# Design review: a minibinder against bacterial peptide deformylase

The binder covers a mixed surface of helices, strands and loops on peptide deformylase, the bacterial enzyme that removes the formyl group from newly made proteins. Hydrophobic side chains lie among acidic and basic ones here, and stretches of exposed backbone are available for hydrogen bonds.

Target sequence: MAILKICTYPDPVLRKETVAITVFDEKLVKLTEDMAETMYDAPGIGLAAPQIGESLKLVVVSTARREDSKQEYMVMANPEIVEKEESQVDEEGCLSVPELLAMVKRYRKIKVNYQDINGEPCSMTVEDRFAVVLQHEIDHLNGILFLDHLSSLKRNLYKKKVKKWFLPR

Starting binder, 75 residues: SNNMRQLGEPIPVEYRGRRYLGSLLEDDDGNYRAAAVINGPGYRHYIDYRREELPDAPDLSDEELERLFIAALDQ

The two are predicted to dock like this:
Amino acid sequence: MAILKICTYPDPVLRKETVAITVFDEKLVKLTEDMAETMYDAPGIGLAAPQIGESLKLVVVSTARREDSKQEYMVMANPEIVEKEESQVDEEGCLSVPELLAMVKRYRKIKVNYQDINGEPCSMTVEDRFAVVLQHEIDHLNGILFLDHLSSLKRNLYKKKVKKWFLPR
Amino acid sequence: SNNMRQLGEPIPVEYRGRRYLGSLLEDDDGNYRAAAVINGPGYRHYIDYRREELPDAPDLSDEELERLFIAALDQ
């Protein structure tokens, strides 16, 4: 298993159109294993394929409980939110948006259709914090970063901060 | 299903050679969460406090906050 490079804002790959997974083979399994190892090493709770330079509709999400400390994860291919209810505001950060934590409004409860690692259709209804995680990761598959949900003031402050990182001293 | 609020700006915390951002959050019931995040769409490392357990929460110094975030990371 390998640690993959995480692409960071403003890398254009984070905005590219993604394609659906249609072949569920050993290459896909290996990619998800590498993504999961990358997620846990960071450490993070979720990782979408665009964040590691792959323009695919593919997400891995940690299912490990804090007390168990095991590196368990789930794979979601071609996920789609099909029901949305209520709202919540919680803090988000992102592996691809370093040095930023901000409050984001999300749906509190969602129903997601997806395919598992074998291509079998699955559905789940999730709420609260896990609903935040899934909405965040599915946004990546649509070229959306959590900073896009912030006010123009906060977004512009972050853009200015990032520009300074690339300036010569 | 709770609305959280940042109580002040996140601060950097160094922990075992890595740079985290720590946040003190307040929920709708007035209870607090000390959370530390390096990456990802959420936080795995946090400790919840009842309001009476952090009576000085709005006025904590950066050093006091850092200790809360280190405790959360030690989980």
């Amino acid at each position: 298993m390998a640690i993959l490079k995480i692409c960071t804002y403003p890398d254009p790959v984070l905005r590219k159109e993604t394609v659906a997974i249609t072949v569920f083979d050993e290459k896909l399994v290996k990619l998800t294993e590498d993504m999961a190892e990358t997620m846990y090493d960071a450490p993070g709770i979720g990782l979408a394929a665009p964040q590691i330079g792959e323009s695919l509709k593919l997400v891995v999400v940690s299912t490990a409980r804090r007390e168990d400390s095991k590196q368990e994860y789930m794979v979601m291919a071609n996920p789609e939110i099909v029901e949305k209810e209520e709202s919540q505001v919680d803090e988000e950060g992102c592996l691809s948006v370093p040095e930023l934590l901000a409050m984001v409004k999300r749906y509190r409860k969602i129903k997601v259709n997806y395919q598992d690692i074998n291509g079998e259709p699955c559905s789940m209804t999730v709420e609260d914090r896990f609903a935040v995680v899934l909405q965040h990761e599915i946004d990546h598959l649509n070229g959306i970063l959590f900073l896009d949900h912030l006010s123009s003031l906060k977004r512009n402050l972050y853009k200015k901060k990032v520009k300074k990182w690339f300036l010569p001293r | 299903s709770n609305n959280m609020r940042q109580l002040g700006e996140p601060i950097p915390v160094e922990y075992r050679g890595r740079r985290y951002l720590g946040s003190l959050l307040e929920d709708d019931d007035g209870n607090y969460r000390a959370a530390a995040v390096i990456n990802g769409p959420g936080y795995r490392h946090y400790i919840d406090y009842r309001r009476e357990e952090l009576p000085d929460a709005p006025d904590l110094s950066d050093e006091e906050l850092e200790r809360l975030f280190i405790a959360a990371l030690d989980q």

Nothing here comes from measurement; all structures and outcomes are computed predictions.

## The surface around target E91

With S23K in place, the target is predicted to be engaged far worse than by the running best, at this point the starting design. Binder S23, on the second strand, hydrogen-bonds to target E91. A lysine might seem a natural partner for that glutamate, but the candidate cannot be placed reliably on the target. One inference is that the space suits a short hydrogen-bond donor and cannot accommodate a long side chain.

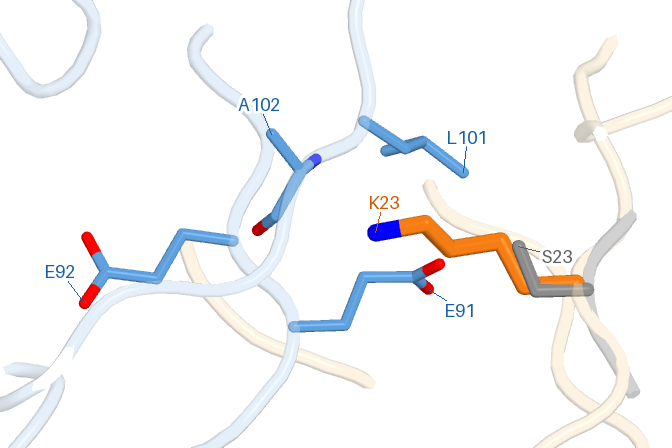
S23K laid onto the earlier design's pose, with the old side chain gray, the new one orange and target E91, E92, L101 and A102 blue. These views use one predicted model apiece and draw its polar contacts as dashes; the discussion ignores those that don't recur across predictions.

The thing to know about Q6R is that it strengthens the modelled interaction. In the binder's N-terminal loop, Q6 hydrogen-bonds to target E91 and the backbone of target L101, and rests against target M103. Arginine keeps the L101 and M103 contacts and forms a salt bridge with E91. The added charge pairing probably explains the gain, although contacts also shift elsewhere: binder Y20 gains a hydrogen bond to target E67, while binder R19 loses its salt bridge with target E99. Q6R is carried forward.

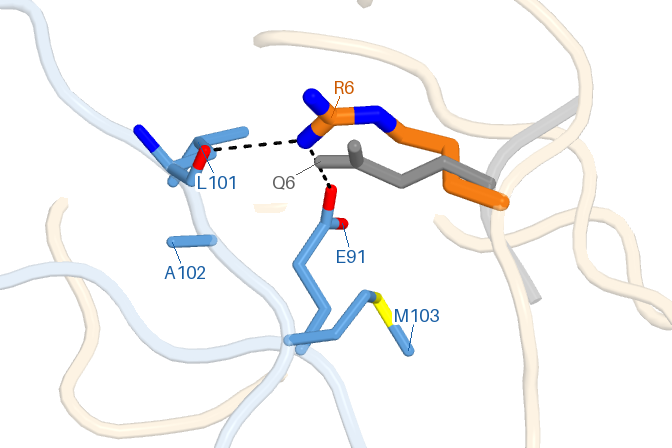
Q6R with target E91, L101, A102 and M103.

## Target R66, R129 and their neighbours

Assuming the binder acquires L73V, the complex is expected to be less stable. L73, in the binder's helix, hydrogen-bonds through its backbone to target R66, whereas valine makes no lasting contact. Because the lost bond belongs to the backbone, the effect is probably indirect: β-branched valine suits helices less well and may shift this end of the binder. Leucine stays.

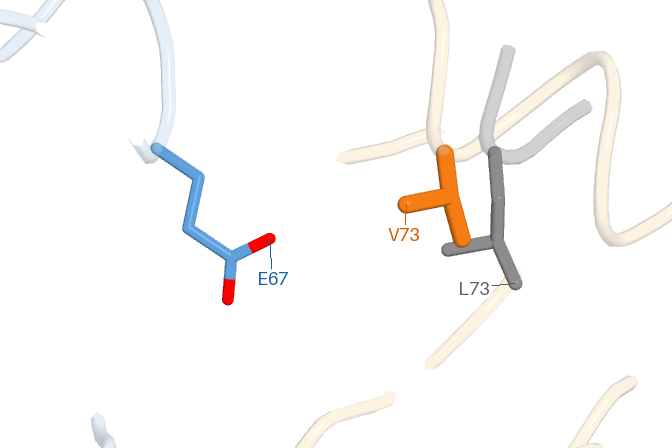
L73V with target E67.

If R33N is introduced, the computed verdict is impaired binding. Binder R33, on the third strand, sits close to target R129, an apparently unfavorable meeting of positive charges. Asparagine removes the charge and only grazes R129, but hydrogen bonds from binder Y20, P41 and Y43 to target E67, G93 and D90, respectively, disappear. The arginine, which is retained, may help position other parts of the interface.

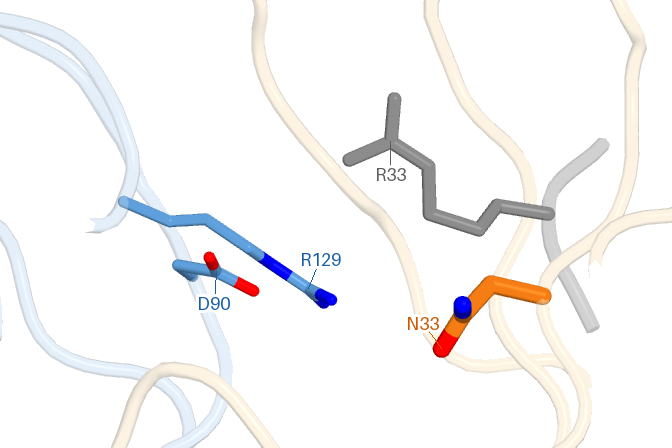
R33N with target D90 and R129.

Set against the running best, the Y43E candidate is predicted to bind more weakly. Y43, in the loop after the binder's third strand, lies against target D90 and R129 and hydrogen-bonds to both. Glutamate makes a salt bridge with R129 but gives up the rest. That charge pair seems a poor exchange for the ring's broad contact, especially with acidic D90 nearby, and the edit is dropped.

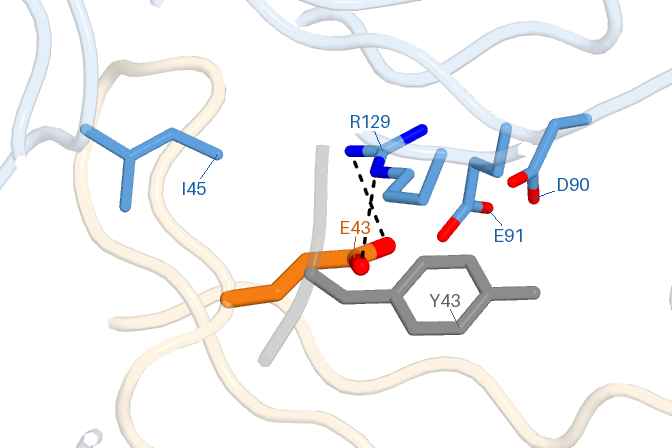
Y43E with target I45, D90, E91 and R129.

Given N2D, the binder is modelled as binding far less readily. Binder N2, in the N-terminal loop, shares a backbone hydrogen bond with target V89. Aspartate preserves that bond but brings a negative charge close to target E86 and D128. Since the side chain hardly changes size, repulsion is the likely cause. Asparagine remains.

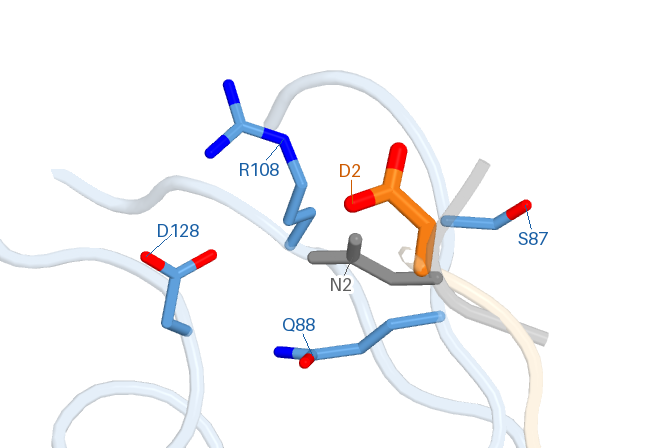
N2D with target S87, Q88, R108 and D128.

With G42M in place, predicted engagement of the target is far better than for the running best. Binder G42, in the same loop as Y43, has no side chain and only skims target I45, E91 and R129. Methionine settles against target D90 and the helical residues R129, V132 and V133. Its flexible, nonpolar chain plausibly fills space that glycine leaves empty and buries the valines. G42M joins Q6R in the running best.

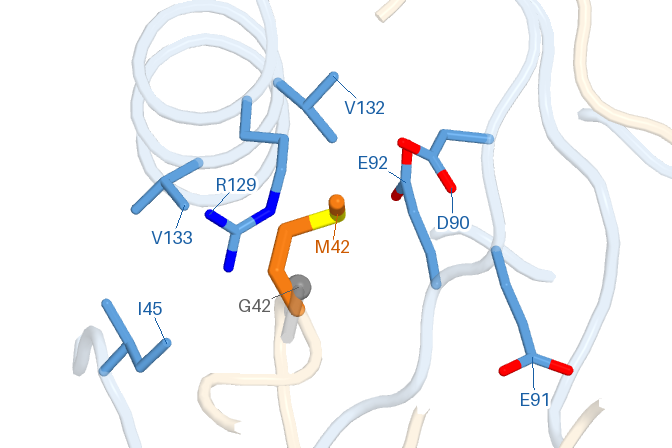
G42M with target I45, D90, E91, R129, V132 and V133.

The point about R33K is that it greatly weakens the predicted interaction. Lysine keeps the positive charge but, unlike arginine beside target R129, has no persistent contact with the target. Binder N39 and G40 also lose hydrogen bonds to the backbone of target A42, P43 and I45. Both a neutral and a cationic replacement fare worse, which suggests that arginine's reach or guanidinium group supports the nearby binder loop. Its direct contacts do not explain its value, but it stays.

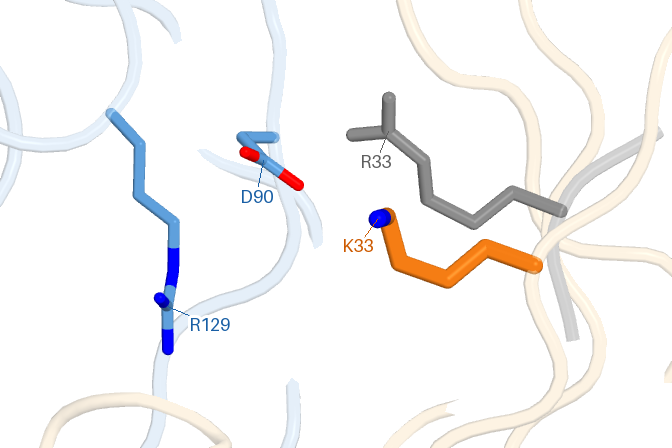
R33K with target D90 and R129.

## Target L101 and the loops around I45 and G93

Assuming the binder acquires L21M and Q75S together, the complex is expected to be more stable. On the binder's second strand, methionine leans on target L101 just as leucine does. At the C-terminus, serine keeps glutamine's backbone hydrogen bond to target R66. The new contacts lie elsewhere: a backbone hydrogen bond between binder N39 and target C94, and a salt bridge between binder R44 and target E67. A small adjustment in seating could be responsible, but neither edit can be credited alone. Both are carried forward.

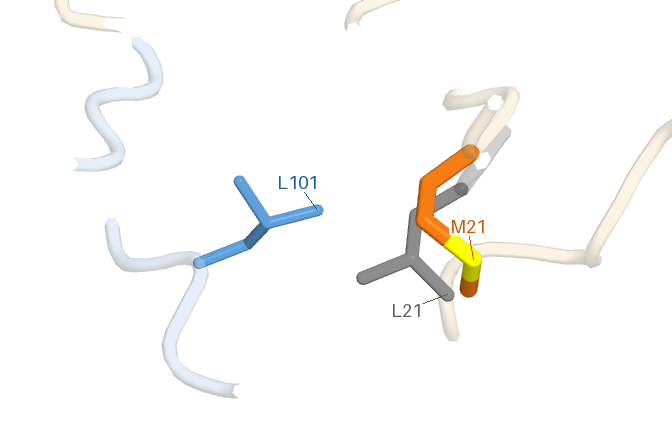
L21M with target L101.

If M4L and P41L are introduced, the predicted verdict is a large impairment. At binder position 4, leucine preserves methionine's backbone hydrogen bond to target V89 and its contact with target D90. The change at binder loop position 41 is more extensive. Proline nestles against target I45, V133 and H136 and shares a backbone hydrogen bond with target G93, whereas leucine lies against target A42, P43, C94 and L95. Binder R6, P10 and M21 also lose contact with target L101. Neither edit is kept, and this candidate alone cannot separate their effects.

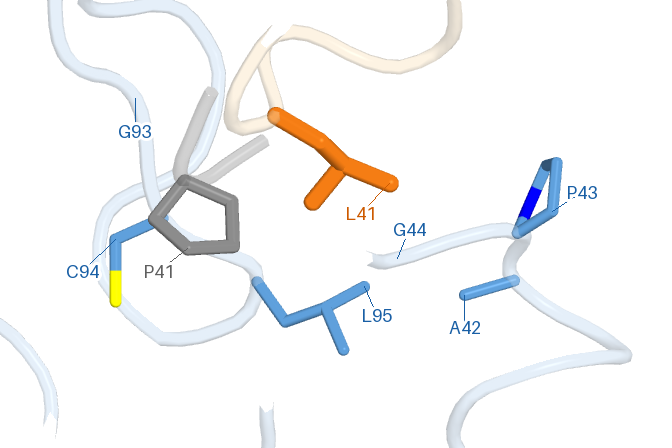
P41L, with the old binder laid onto the new pose, beside target A42, P43, G44, G93, C94 and L95.

P41L by itself, compared with the running best, gives far weaker computed binding. Leucine again abandons proline's partners, this time touching target P43 and L95, and binder N39 loses its hydrogen bonds to the backbone of target A42 and P43. P41L is therefore enough for a large loss without M4L. Proline's compact ring, which restricts the backbone, probably holds the loop in a shape that fits here. It is retained.

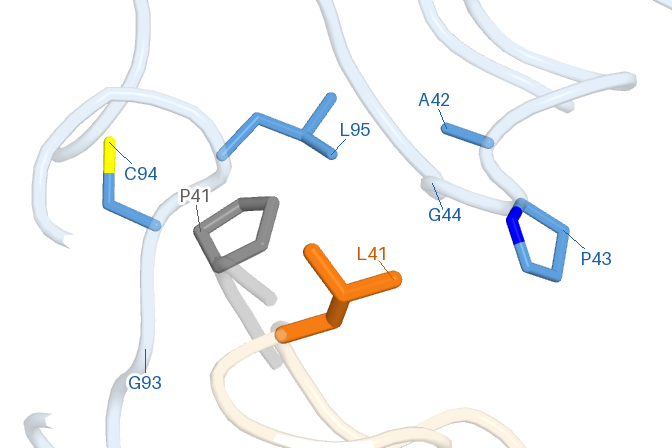
P41L alone, with the old binder laid onto the new pose, beside target P43, G93, C94 and L95.

Carrying V37H, the binder is predicted to bind about as readily as before. Binder V37, on the third strand, touches target L101, and histidine keeps that contact while also reaching target E92. Binder G40 switches its backbone hydrogen bond from target I45 to G93, and the links from binder N39 to target C94 and binder R44 to target E67 are lost. Gains and losses appear to cancel, and the running best keeps valine.

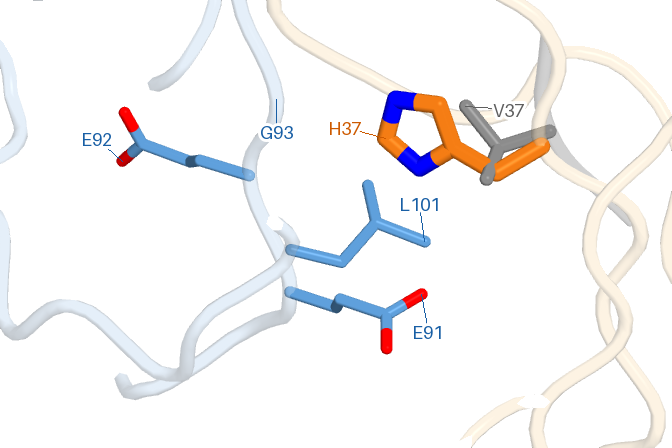
V37H with target E91, E92, G93 and L101.

With R5L and R18Y in place, the modelled binder engages the target far worse than the running best does. Binder R5, in the N-terminal loop, only brushes target M103, and leucine finds no regular partner. Binder R18, on the second strand, rests on target P43, whereas tyrosine makes only glancing contact with target I6. Hydrogen bonds from binder N39, R44 and S75 to target C94, G44 and R66, respectively, also go. Lost packing or reduced positive charge could matter, but the edits are not tested separately. Both are discarded.

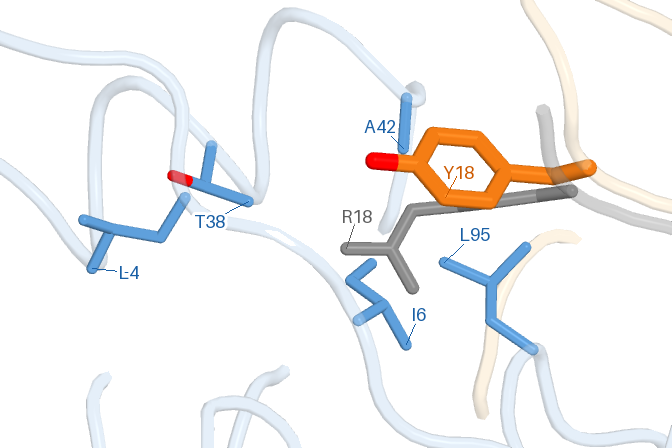
R18Y, with the old binder laid onto the new pose, beside target L4, I6, T38, A42 and L95.

What matters about P41F is that it sharply weakens the computed interaction. Phenylalanine still touches target I45, but lies along target G44, G46, C94 and L95, giving up proline's contacts with target V133 and H136 and its backbone bond to G93. As with leucine, a larger hydrophobic residue finds other partners without benefit. This supports the inference that loop shape counts for more than bulk at binder position 41, which remains proline.

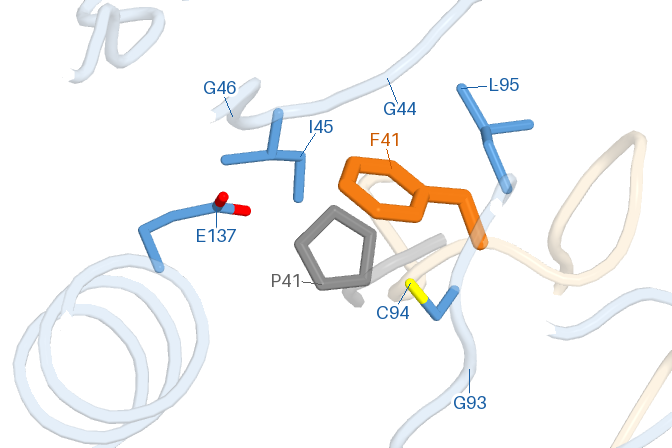
P41F, with the old binder laid onto the new pose, beside target G44, I45, G46, G93, C94 and L95.

## Target V89, M103 and the stretch from S62 to E67

Should the binder acquire N3L and R44L, the complex is expected to be far less stable. Both positions are in binder loops. N3 rests against target V89. R44 hydrogen-bonds to target S62 and the backbone of G44 and A64, lies along target I45, R65, R66 and E67, and forms a salt bridge with E67. Leucine cannot supply those polar side-chain interactions, but the candidate has no dependable bound arrangement, so the loss cannot be traced to either edit. Neither is adopted.

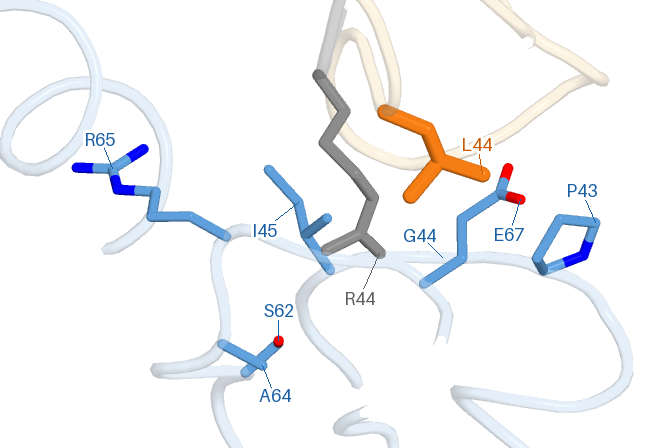
R44L with target G44, I45, S62, A64, R65 and E67.

If N3L is introduced with L25Y, the verdict for predicted binding is again a large impairment. In the running best, binder N3 touches target V89, and binder L25, on the second strand, touches target M103. This candidate's placement is also too uncertain to read new contacts, and it is set aside. Suspicion falls on the shared N3L, but it is never tried alone, and a bulky tyrosine could be disruptive in its own right.

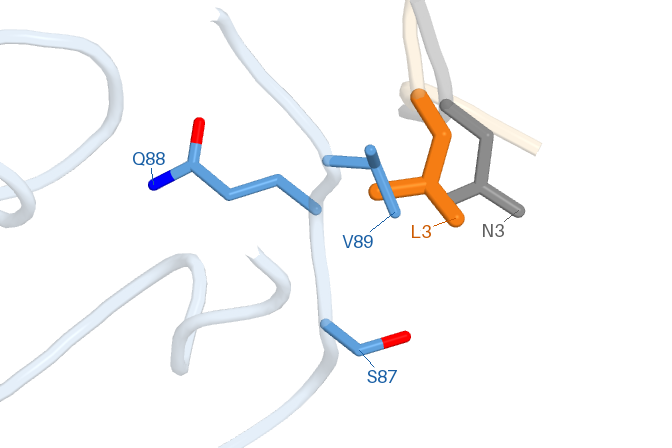
N3L laid onto the earlier design's pose, with target S87, Q88 and V89.

Side by side, the R44Q candidate and the running best are predicted to bind about equally. Glutamine keeps only the contact with target I45, losing arginine's hydrogen bonds and its salt bridge with target E67. The contacts do not explain why this costs so little, though the price of desolvating and immobilizing arginine may offset what its bonds provide. The result cautions against blaming the N3L and R44L outcome simply on the loss of those bonds. The running best is unchanged.

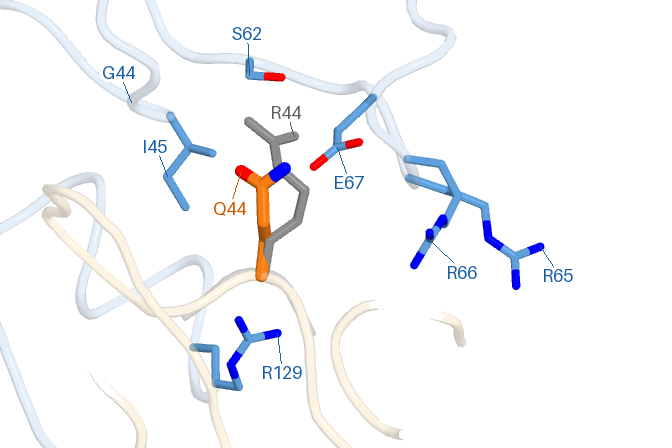
R44Q with target G44, I45, S62, R65, R66 and E67.

## The interface as a whole

The best design carries Q6R, L21M, G42M and Q75S. It is predicted to bind far better than the starting design, and its interface is modelled with confidence.

Final sequence: SNNMRRLGEPIPVEYRGRRYMGSLLEDDDGNYRAAAVINGPMYRHYIDYRREELPDAPDLSDEELERLFIAALDS

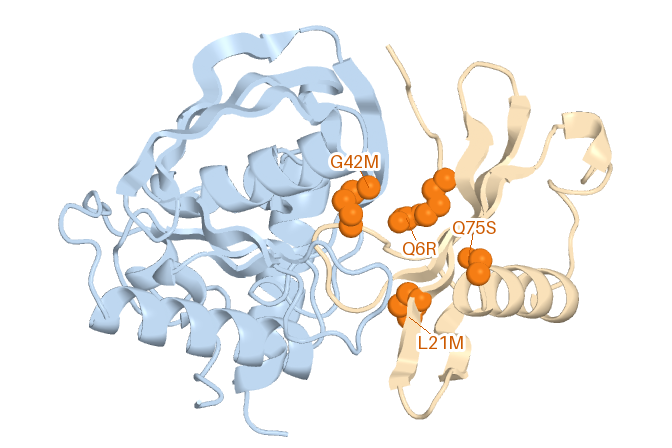
The whole final complex, with the target pale blue, the binder pale orange and the side chains that differ from the start as orange spheres.

The predictions favor a binder loop that hydrogen-bonds to the target's backbone and fits closely against its helix from R129 to H136. That means proline at binder position 41, a flexible hydrophobic methionine at 42 to reach target V132 and V133, and tyrosine at 43 across target D90 and R129. Target E91 is best served by arginine at binder position 6 and a small serine at 23. Methionine at binder position 21, against target L101, and serine at 75 are supported only as a pair. Binder position 37 tolerates histidine and 44 tolerates glutamine, without predicted gain.

On the binder, the predictions disfavor bulky replacements for P41, lysine at 23, acidic residues at 2 and 43, and valine at 73. They also favor keeping R33, despite the like charge of target R129 nearby. The edits at binder positions 3, 5, 18 and 25 fare badly in combinations and call for caution, although their individual effects remain unknown.